The target was the DNA-invertase Hin from Bacillota, or possibly a single domain of it. The site took in its amino terminus, a helix, and the loop and strand that follow that helix.

The target sequence was: MSKIGYIRVSTEHQETARQQEIMCDYQVDRIFSEKLSGANTDRPQFRAMLDYVREGDTLYVESISRLGRSTKDLLNIIDTLTEKGVCLCQ

The starting binder was an antibody Fv: VH: QVQLQQSDAELVKPGASVKISCKASGYDFAQFGMHWAKQKPEQGLEWIGYILPELGAAKYNEKFKGKATLTADKSSSTAYMQLNSLTSEDSAVYFCKRAYKGHWGQGTTLTVSS VL: DIQMTQSPASLSVSVGETVTITCRASENIKNYLAWYQQKQGKSPQLLVYAASKLGDGVPSRFSGSGSGTQYSLKINSLQSEDFGSYYCQHSYKLPRTFGGGTRLEIK

Structure prediction before any mutation:
């Protein structure tokens, strides 16, 4: 049972610092940090995180609404986590 | 194979500062939190604080705020704990511990003696 | 802060006996509990995480149980290498407090 963080890093220093403070307050055991890329929507850290998490884990994200690229994508992600028994927290 | 190698024992005078290091190998140092703990002779363990090297952000047990400062150097895969304004109450063994699967450093003995 | 009350503080037992050590949390820690073994002059080593899951390479004579505020570590058929100190620690929230420890001595 682990605390897992996923964040997306941008050039907004103040926003990034706030996200970092929140993750540290949750004392996440492992963090997956995705660098935002202009045209590229590939998320290798997100895929690695999904492969890593397991039943009983808690996944902390900065914003659930920003986790998916569309409403359908978000619902599929939530279904995947639910099937794995992973708790999603914002 | 995960290893946490701490710096050597320190003998220091009251009022001094020390910086204890914890060099990590065998895993992605930046992605895992690092915890620090204190153990005095014949006493239990106390949690000092936590740092997440990817973020460079730390949280402290209130008891150790102002006493301990946690930092991390991602390029050398090394976490540091600085202890300030040392007194005999700071004499202890200090451990680093990775925030997953219970990997501990070997401990660093600090002796504060006048 | 969550207080972790560990008992007994010490215990003298013979090889082959079964030992139970308990840890009580001052509030529900939702199975965010680990057990560590510390041999004289060594660093602690993980025995149990998530209240009941064995760490890598930990002998099956060790088992963890409990939920909510009450947790136990059980050692079946005690071996001579099992003497030392045992600590529980919660990881539910900050600070991650430890139990006071149990010194296990071989009679």
């Amino acid at each position: 049972m682990s605390k897992i963080g996923y964040i997306r890093v941008s050039t907004e220093h103040q926003e990034t610092a706030r996200q970092q403070e929140i993750m540290c307050d949750y004392q996440v055991d492992r963090i997956f940090s995705e660098k935002l890329s202009g045209a590229n929507t590939d998320r290798p850290q997100f895929r690695a995180m999904l492969d890593y998490v397991r039943e009983g884990d808690t996944l902390y994200v900065e914003s659930i609404s920003r986790l998916g690229r569309s409403t359908k994508d978000l619902l599929n992600i939530i279904d995947t986590l639910t099937e794995k028994g992973v708790c999603l927290c914002q | 194979q995960v290893q946490l190698q701490q710096s050597d024992a320190e003998l220091v005078k009251p009022g001094a500062s020390v910086k204890i290091s914890c060099k990590a190998s065998g895993y992605d140092f930046a992605q895992f939190g690092m915890h620090w703990a204190k153990q005095k002779p014949e006493q239990g363990l106390e949690w000092i604080g936590y740092i997440l090297p990817e973020l460079g952000a730390a949280k402290y047990n209130e008891k150790f705020k102002g006493k301990a400062t946690l930092t991390a150097d991602k390029s050398s895969s090394t976490a540091y704990m600085q202890l300030n304004s040392l007194t005999s109450e700071d004499s202890a063994v200090y451990f680093c511990k990775r925030a997953y699967k219970g990997h501990w450093g070997q401990g660093t003995t600090l002796t504060v003696s006048s | 802060d969550i207080q972790m009350t560990q008992s007994p503080a010490s215990l003298s037992v013979s090889v082959g006996e079964t030992v139970t050590i308990t840890c009580r949390a001052s509030e529900n820690i939702k199975n965010y509990l680990a057990w560590y073994q510390q041999k004289q002059g060594k660093s602690p080593q993980l025995l149990v995480y998530a209240a009941s899951k064995l760490g890598d390479g930990v002998p099956s004579r060790f088992s963890g149980s409990g939920s909510g505020t009450q947790y136990s570590l059980k050692i079946n058929s005690l071996q001579s290498e099992d003497f030392g100190s045992y600590y529980c620690q919660h990881s539910y929230k900050l600070p991650r407090t430890f139990g006071g420890g149990t010194r296990l001595e071989i009679k």

Numbering runs sequentially along each chain, not by an antibody scheme. The structures and binding effects, however plausible, were all computed rather than measured. Each variant was built on the best design so far, which I call the template.

We began with heavy-chain Leu55→Arg, in CDR-H2, where the leucine rested against target Gln20 and Ile31. The prediction classed this variant as affinity-reducing. Arginine reached target Thr16 and Gln20 but left Ile31, and neighbouring heavy-chain Glu54 lost its packing. A charged side chain was probably poor cover for the hydrophobic isoleucine.

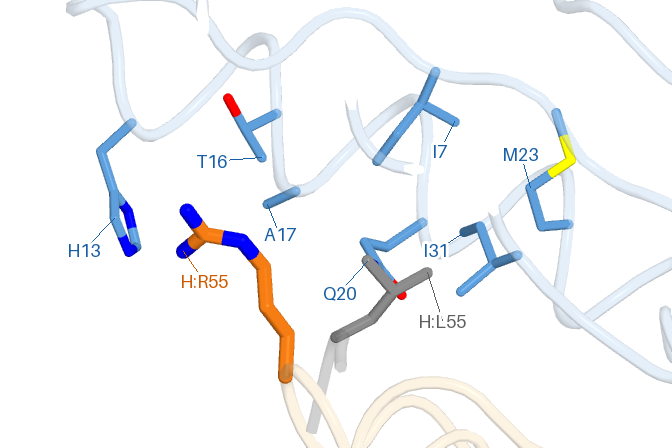
Heavy-chain Leu55→Arg is shown with the old side chain gray, the new one orange, and target residues, including Thr16, Gln20 and Ile31, blue. These views use one predicted model apiece and draw its polar contacts as dashes; a bond that most other predictions lack is treated as absent in the text.

Next came heavy-chain Ala30→Leu + heavy-chain Leu55→Gln + light-chain Tyr32→His. On the target, the alanine grazed Ile31, the leucine covered Gln20 and Ile31, and the tyrosine lay against Met1 and Lys3 while hydrogen-bonding to Thr58. The result was a far looser predicted binder than the template. It could not be placed reliably, so no contacts explained the drop.

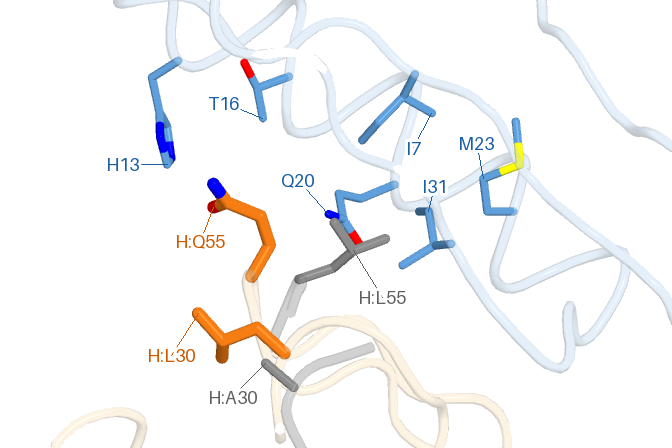
Heavy-chain Leu55→Gln + Ala30→Leu appear with target Gln20 and Ile31.

In heavy-chain Glu54→Thr + light-chain Asn31→Ile + light-chain Ser91→Asp, the glutamate had touched target Ile31 and hydrogen-bonded to Ser33. The asparagine had skimmed target Met1, and the serine's backbone had bonded to target Lys3. The computed effect on binding was strongly negative. No trustworthy pose emerged, and no single replacement could be blamed.

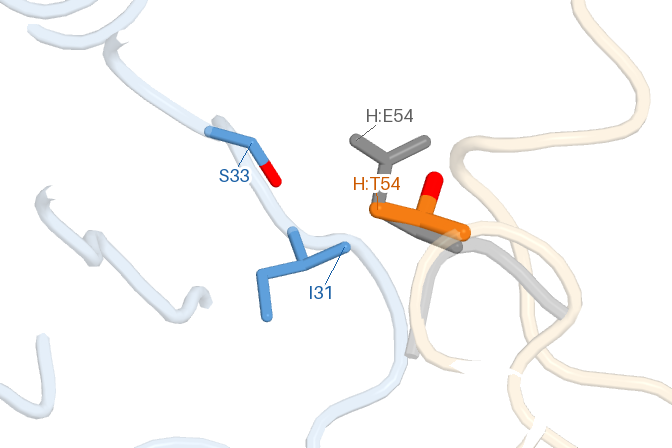
Heavy-chain Glu54→Thr appears beside target Ile31 and Ser33.

Heavy-chain Leu55→Thr returned to the leucine over target Gln20 and Ile31. This variant was predicted to underperform the template. Threonine kept only Gln20, probably being too short to cover Ile31. Farther away, light-chain Tyr92 lost its backbone bond to target Lys3, and light-chain Arg96 its salt bridge to target Asp29.

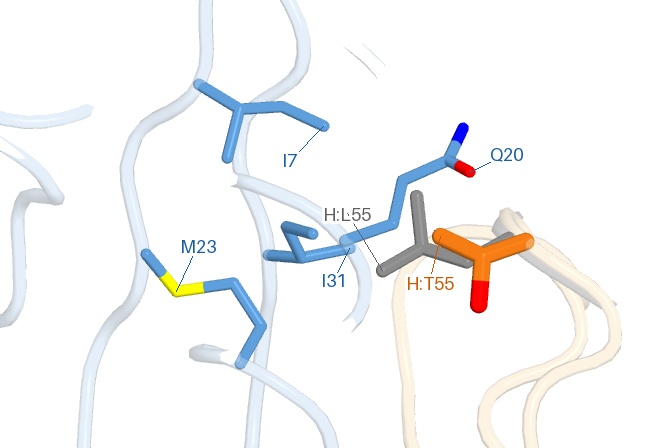
Heavy-chain Leu55→Thr is drawn with target Gln20, Met23 and Ile31.

Light-chain Arg96→Gln changed a CDR-L3 arginine that bonded to the backbone of target Gln27, paired with Asp29 and sat near Lys3. The expectation from modelling was stronger binding, and this became the template. Glutamine lay against target Gln27 and hydrogen-bonded to it. Relieving repulsion from the positive lysine was apparently worth more than the lost salt bridge.

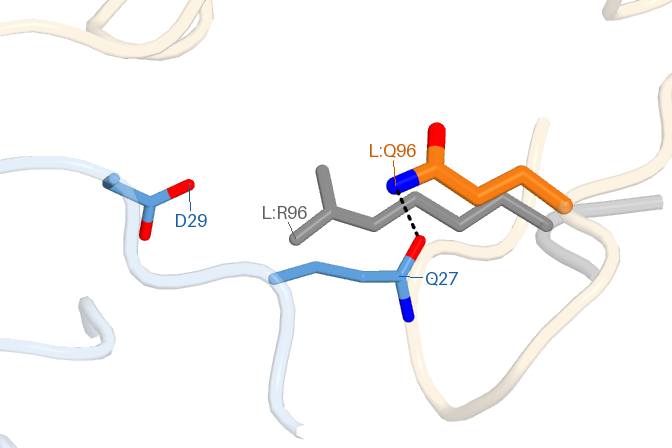
Light-chain Arg96→Gln is shown with target Gln27 and Asp29.

Then came heavy-chain Gln31→Asp + Ala58→Tyr + Tyr100→Arg. The glutamine had hydrogen-bonded to target Arg30 and Gln45, the alanine had no lasting partner, and the tyrosine had brushed target Ser2 and Tyr52. The predicted classification was affinity-reducing. Heavy-chain Arg100 bonded to target Ser2 and Tyr52, and heavy-chain Tyr58 grazed target Cys24. The aspartate kept only the backbone pairing with target Ile31. Losing the glutamine's bonds may have outweighed the gains, though that replacement was not isolated.

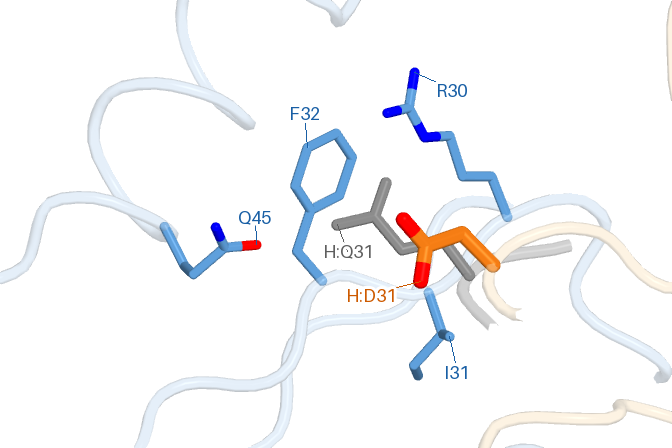
Heavy-chain Gln31→Asp appears with target Arg30, Ile31 and Gln45.

Heavy-chain Phe32→Trp + heavy-chain Gly33→Asn + light-chain Asn31→Leu altered a ring lying on target Arg30, a glycine paired backbone to backbone with target Asp29, and a faint contact with target Met1. The modelled binder was looser than the template. Tryptophan added target Asp29 and Tyr52, while leucine stayed marginal. The new asparagine bonded to the backbone of target Val28, and heavy-chain Tyr50 switched from there to target Cys24. Larger residues may have disturbed an already close fit.

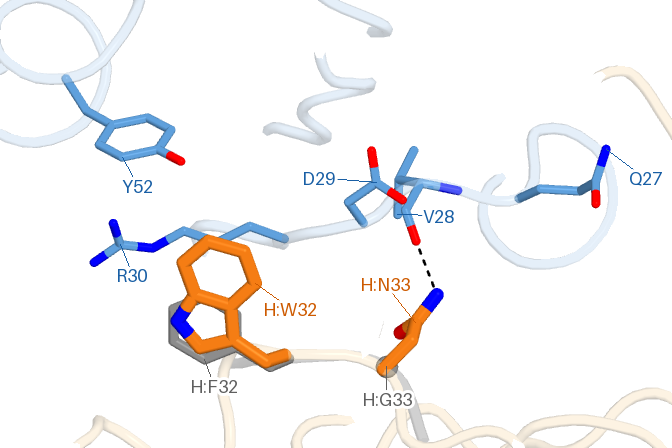
Heavy-chain Phe32→Trp + Gly33→Asn are drawn with target Val28, Asp29, Arg30 and Tyr52.

Heavy-chain Leu55→Phe put a ring where leucine met target Gln20 and Ile31. The predicted effect on binding was neutral, so leucine stayed. Phenylalanine kept both partners and added target Ile7 and Val9, although heavy-chain Gln31 lost its bond to target Gln45. Hydrophobic cover for Ile31 seemed to matter more than extra reach.

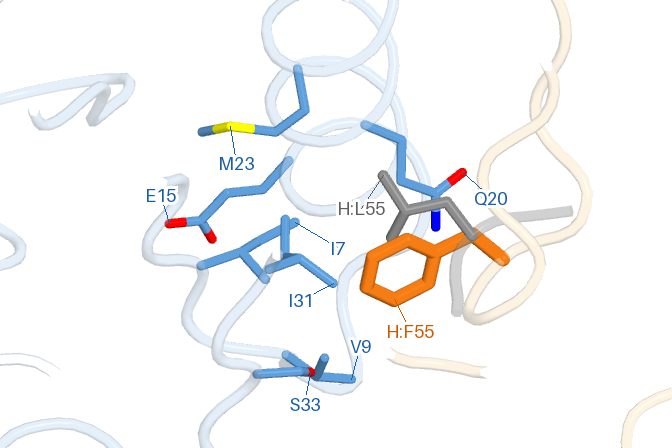
Heavy-chain Leu55→Phe sits among target Ile7, Val9, Gln20 and Ile31.

Heavy-chain Lys59→Arg exchanged a lysine that formed salt bridges with Glu21 and Asp25 on the target helix. In the calculation it roughly matched the template and was not kept. Arginine preserved those bridges, suggesting that either positive side chain suited this acidic patch.

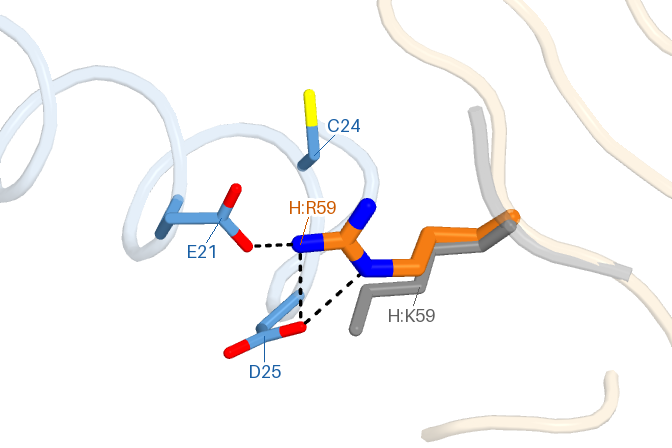
Heavy-chain Lys59→Arg is shown with target Glu21, Cys24 and Asp25.

Heavy-chain Tyr50→Lys replaced a tyrosine that lay against target Cys24 and Gln27 and bonded to the Val28 backbone. The expectation was much weaker binding. There was no dependable pose to inspect, but a flexible, charged lysine was plausibly a poor substitute for a broad ring.

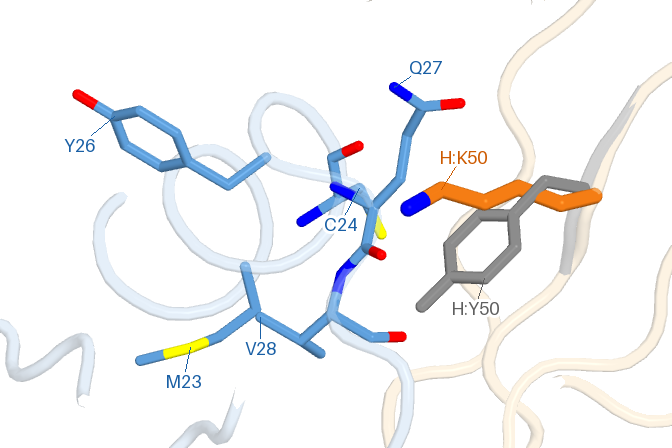
Heavy-chain Tyr50→Lys is laid onto the template's pose, beside target Cys24, Gln27 and Val28.

Heavy-chain Tyr50→Phe + heavy-chain Ala99→Met + light-chain Tyr32→Asn changed that same tyrosine, an alanine against target Asp29, and the ring over target Met1 and Lys3. The variant was computed to be affinity-reducing. Phenylalanine kept the packing but, lacking a hydroxyl, lost the bond to target Val28. Methionine and asparagine scarcely met their partners, and heavy-chain Leu52 slid off target Ile31. Any of these losses could have contributed.

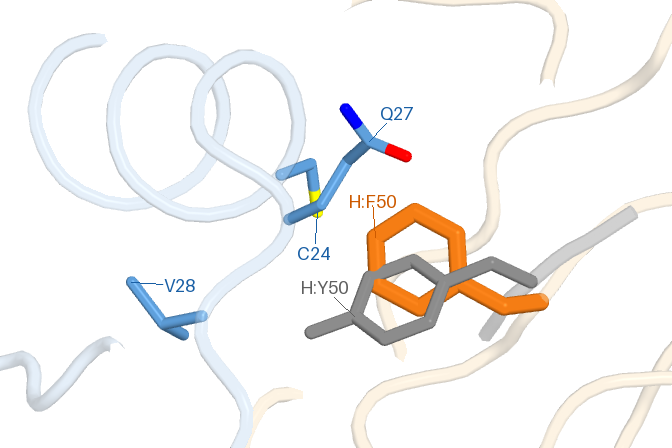
Heavy-chain Tyr50→Phe appears with target Cys24, Gln27 and Val28.

With light-chain Leu94→Arg, the old side chain had rested on target Gln27. The resulting binder was predicted to hold more loosely than the template. Arginine kept that contact and gained a salt bridge to target Asp25, but light-chain Gln96 lost its bond to target Gln27. Perhaps the bridge added little because heavy-chain Lys59 already engaged that aspartate.

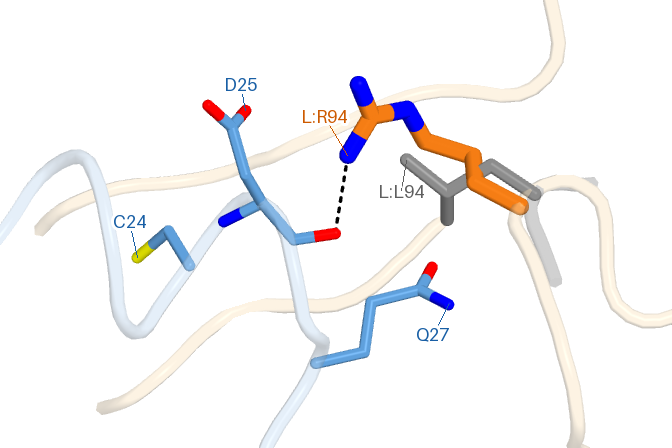
Light-chain Leu94→Arg is drawn with target Asp25 and Gln27.

Heavy-chain Glu54→Asn shortened the residue that lay along target Ile31 and Ser33 and hydrogen-bonded to the serine. The modelled effect on binding was negative. Asparagine retained only Ile31, so glutamate's reach and charge were probably what secured the serine hydroxyl.

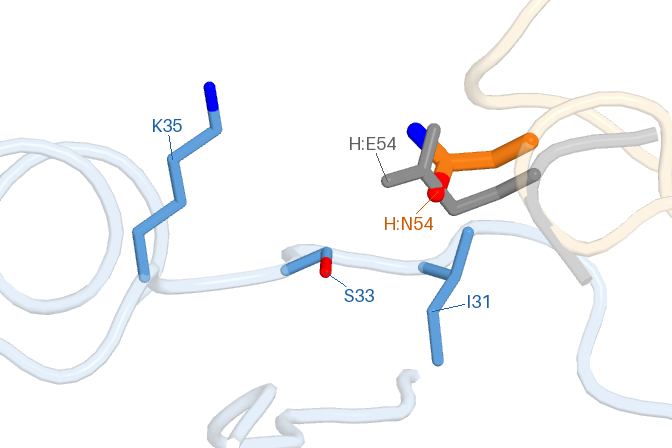
Heavy-chain Glu54→Asn is shown with target Ile31, Ser33 and Lys35.

Heavy-chain Ala57→Leu enlarged a residue that, in the template, only grazed target Cys24. It outperformed the template in the prediction and was carried forward. Leucine settled against target Gln20, Glu21 and Cys24, and heavy-chain Leu52 also came to rest on that cysteine. The larger nonpolar side chain likely filled spare room along the helix.

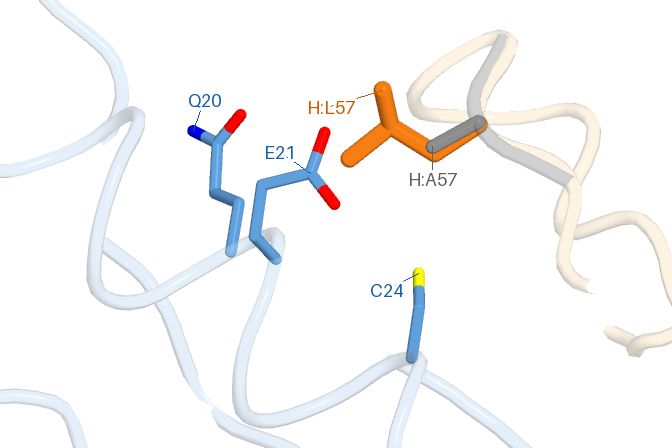
Heavy-chain Ala57→Leu appears beside target Gln20, Glu21 and Cys24.

Light-chain Ser91→Ala removed the hydroxyl from a residue whose backbone bonded to target Lys3. Binding was expected to be about unchanged, and serine stayed. The bond survived, presumably because it did not need the hydroxyl, although light-chain Leu94 lost its packing against target Gln27.

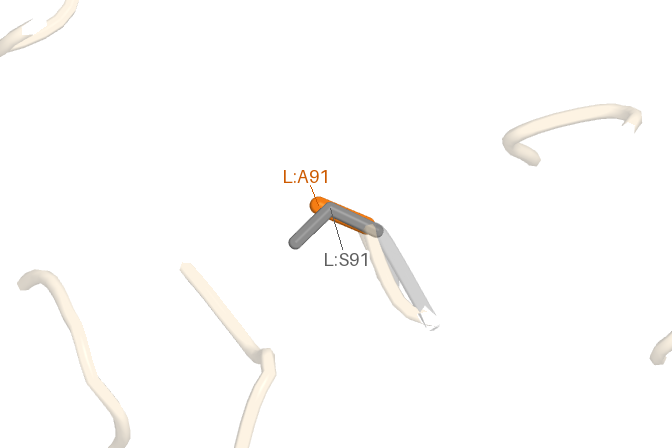
Light-chain Ser91→Ala is shown with no target residue near enough to draw.

Heavy-chain Ala99→Ser added a hydroxyl to the CDR-H3 residue against target Asp29. The prediction classed it as affinity-neutral, leaving the template unchanged. Serine kept the contact and hydrogen-bonded to the aspartate, a gain that may only have repaid the cost of shedding water.

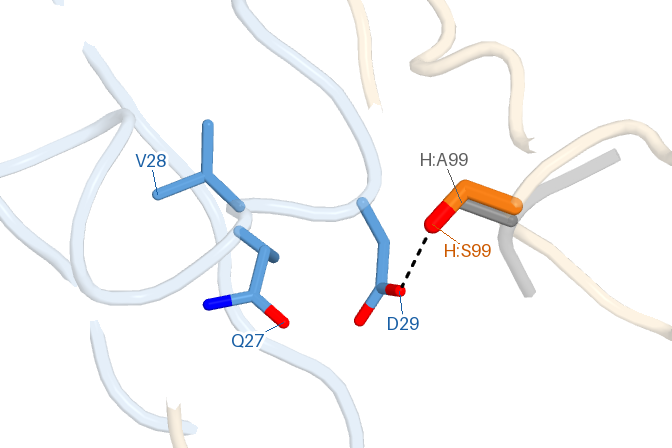
Heavy-chain Ala99→Ser is drawn with target Val28 and Asp29.

In heavy-chain Ala99→Gly + light-chain Lys93→Asn + light-chain Gln96→Arg, the alanine had leaned on target Asp29, while the lysine had skimmed target Gln27 and the glutamine had bonded to it. This was a looser predicted binder than the template. Glycine hardly reached the aspartate, and asparagine stayed peripheral. Arginine bonded to target Gln27 but again sat near Lys3. That fitted the earlier suggestion of repulsion, though the glycine could also have contributed.

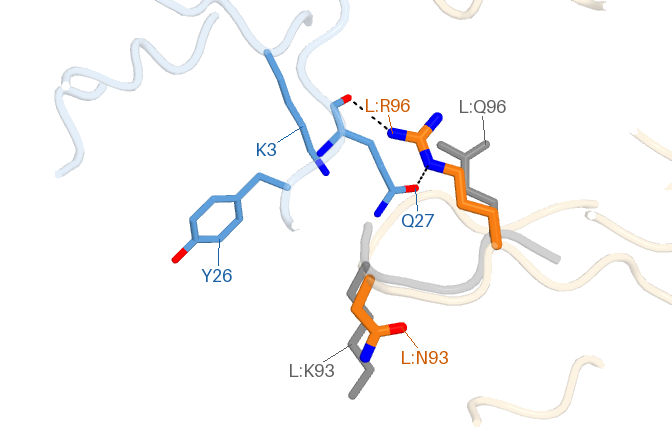
Light-chain Gln96→Arg + Lys93→Asn appear with target Lys3 and Gln27.

Heavy-chain Ala99→Ser + Tyr100→Glu + Lys101→Val rewrote a stretch of CDR-H3. The alanine had touched target Asp29, the tyrosine had brushed target Ser2 and Tyr52, and the lysine had no consistent partner. The predicted effect on binding was positive, and the replacements were kept. Serine bonded to the backbone of target Asp29, glutamate hydrogen-bonded to target Ser2 and Tyr52, and valine found no regular contact. Light-chain Ser91 gained a backbone bond to target Gln27, while light-chain Tyr32 lost its bond to target Thr58. Since serine alone had been neutral, glutamate was a plausible contributor, but its part could not be separated from the others.

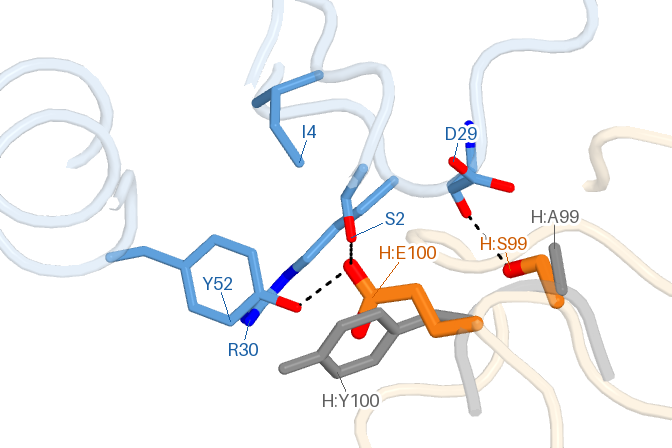
Heavy-chain Tyr100→Glu + Ala99→Ser are shown with target Ser2, Asp29 and Tyr52.

That variant was the best overall, with a confidently modelled interface and far better predicted binding than the start. It carried light-chain Arg96→Gln and heavy-chain Ala57→Leu + Ala99→Ser + Tyr100→Glu + Lys101→Val.

Its sequence was: VH: QVQLQQSDAELVKPGASVKISCKASGYDFAQFGMHWAKQKPEQGLEWIGYILPELGLAKYNEKFKGKATLTADKSSSTAYMQLNSLTSEDSAVYFCKRSEVGHWGQGTTLTVSS VL: DIQMTQSPASLSVSVGETVTITCRASENIKNYLAWYQQKQGKSPQLLVYAASKLGDGVPSRFSGSGSGTQYSLKINSLQSEDFGSYYCQHSYKLPQTFGGGTRLEIK

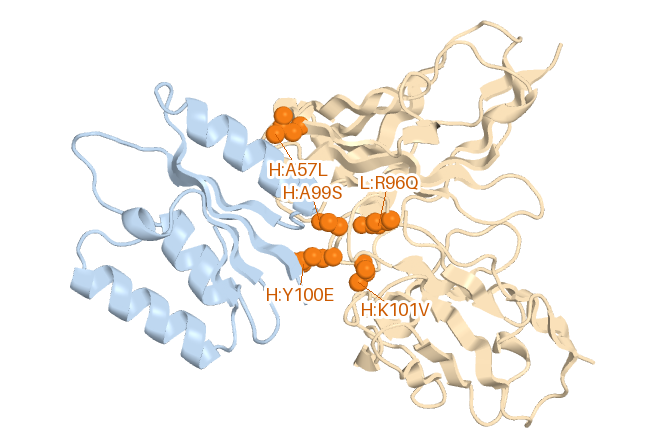
The whole final complex is shown with the target pale blue, the binder pale orange, and side chains that differ from the start as orange spheres.

So what did this target want? Along its strand, the predictions favored backbone pairing by heavy-chain Gln31 and Gly33, heavy-chain Glu54 reaching target Ser33, and leucine or phenylalanine at heavy-chain 55 covering target Ile31. Around the helix and loop, they favored heavy-chain Tyr50, nonpolar bulk at heavy-chain 57, and a positive charge at heavy-chain 59 facing target Glu21 and Asp25. Near the amino terminus, the preferred combination had a small residue at heavy-chain 99, glutamate at heavy-chain 100, tyrosine at light-chain 32 and a neutral hydrogen-bonding side chain at light-chain 96.

The predictions argued against polar or charged residues at heavy-chain 55, a shorter side chain at heavy-chain 54, lysine at heavy-chain 50, and arginine at light-chain 94 or at light-chain 96, beside target Lys3. Added contacts alone were no guarantee of better predicted binding, particularly when existing hydrogen bonds were lost along the way.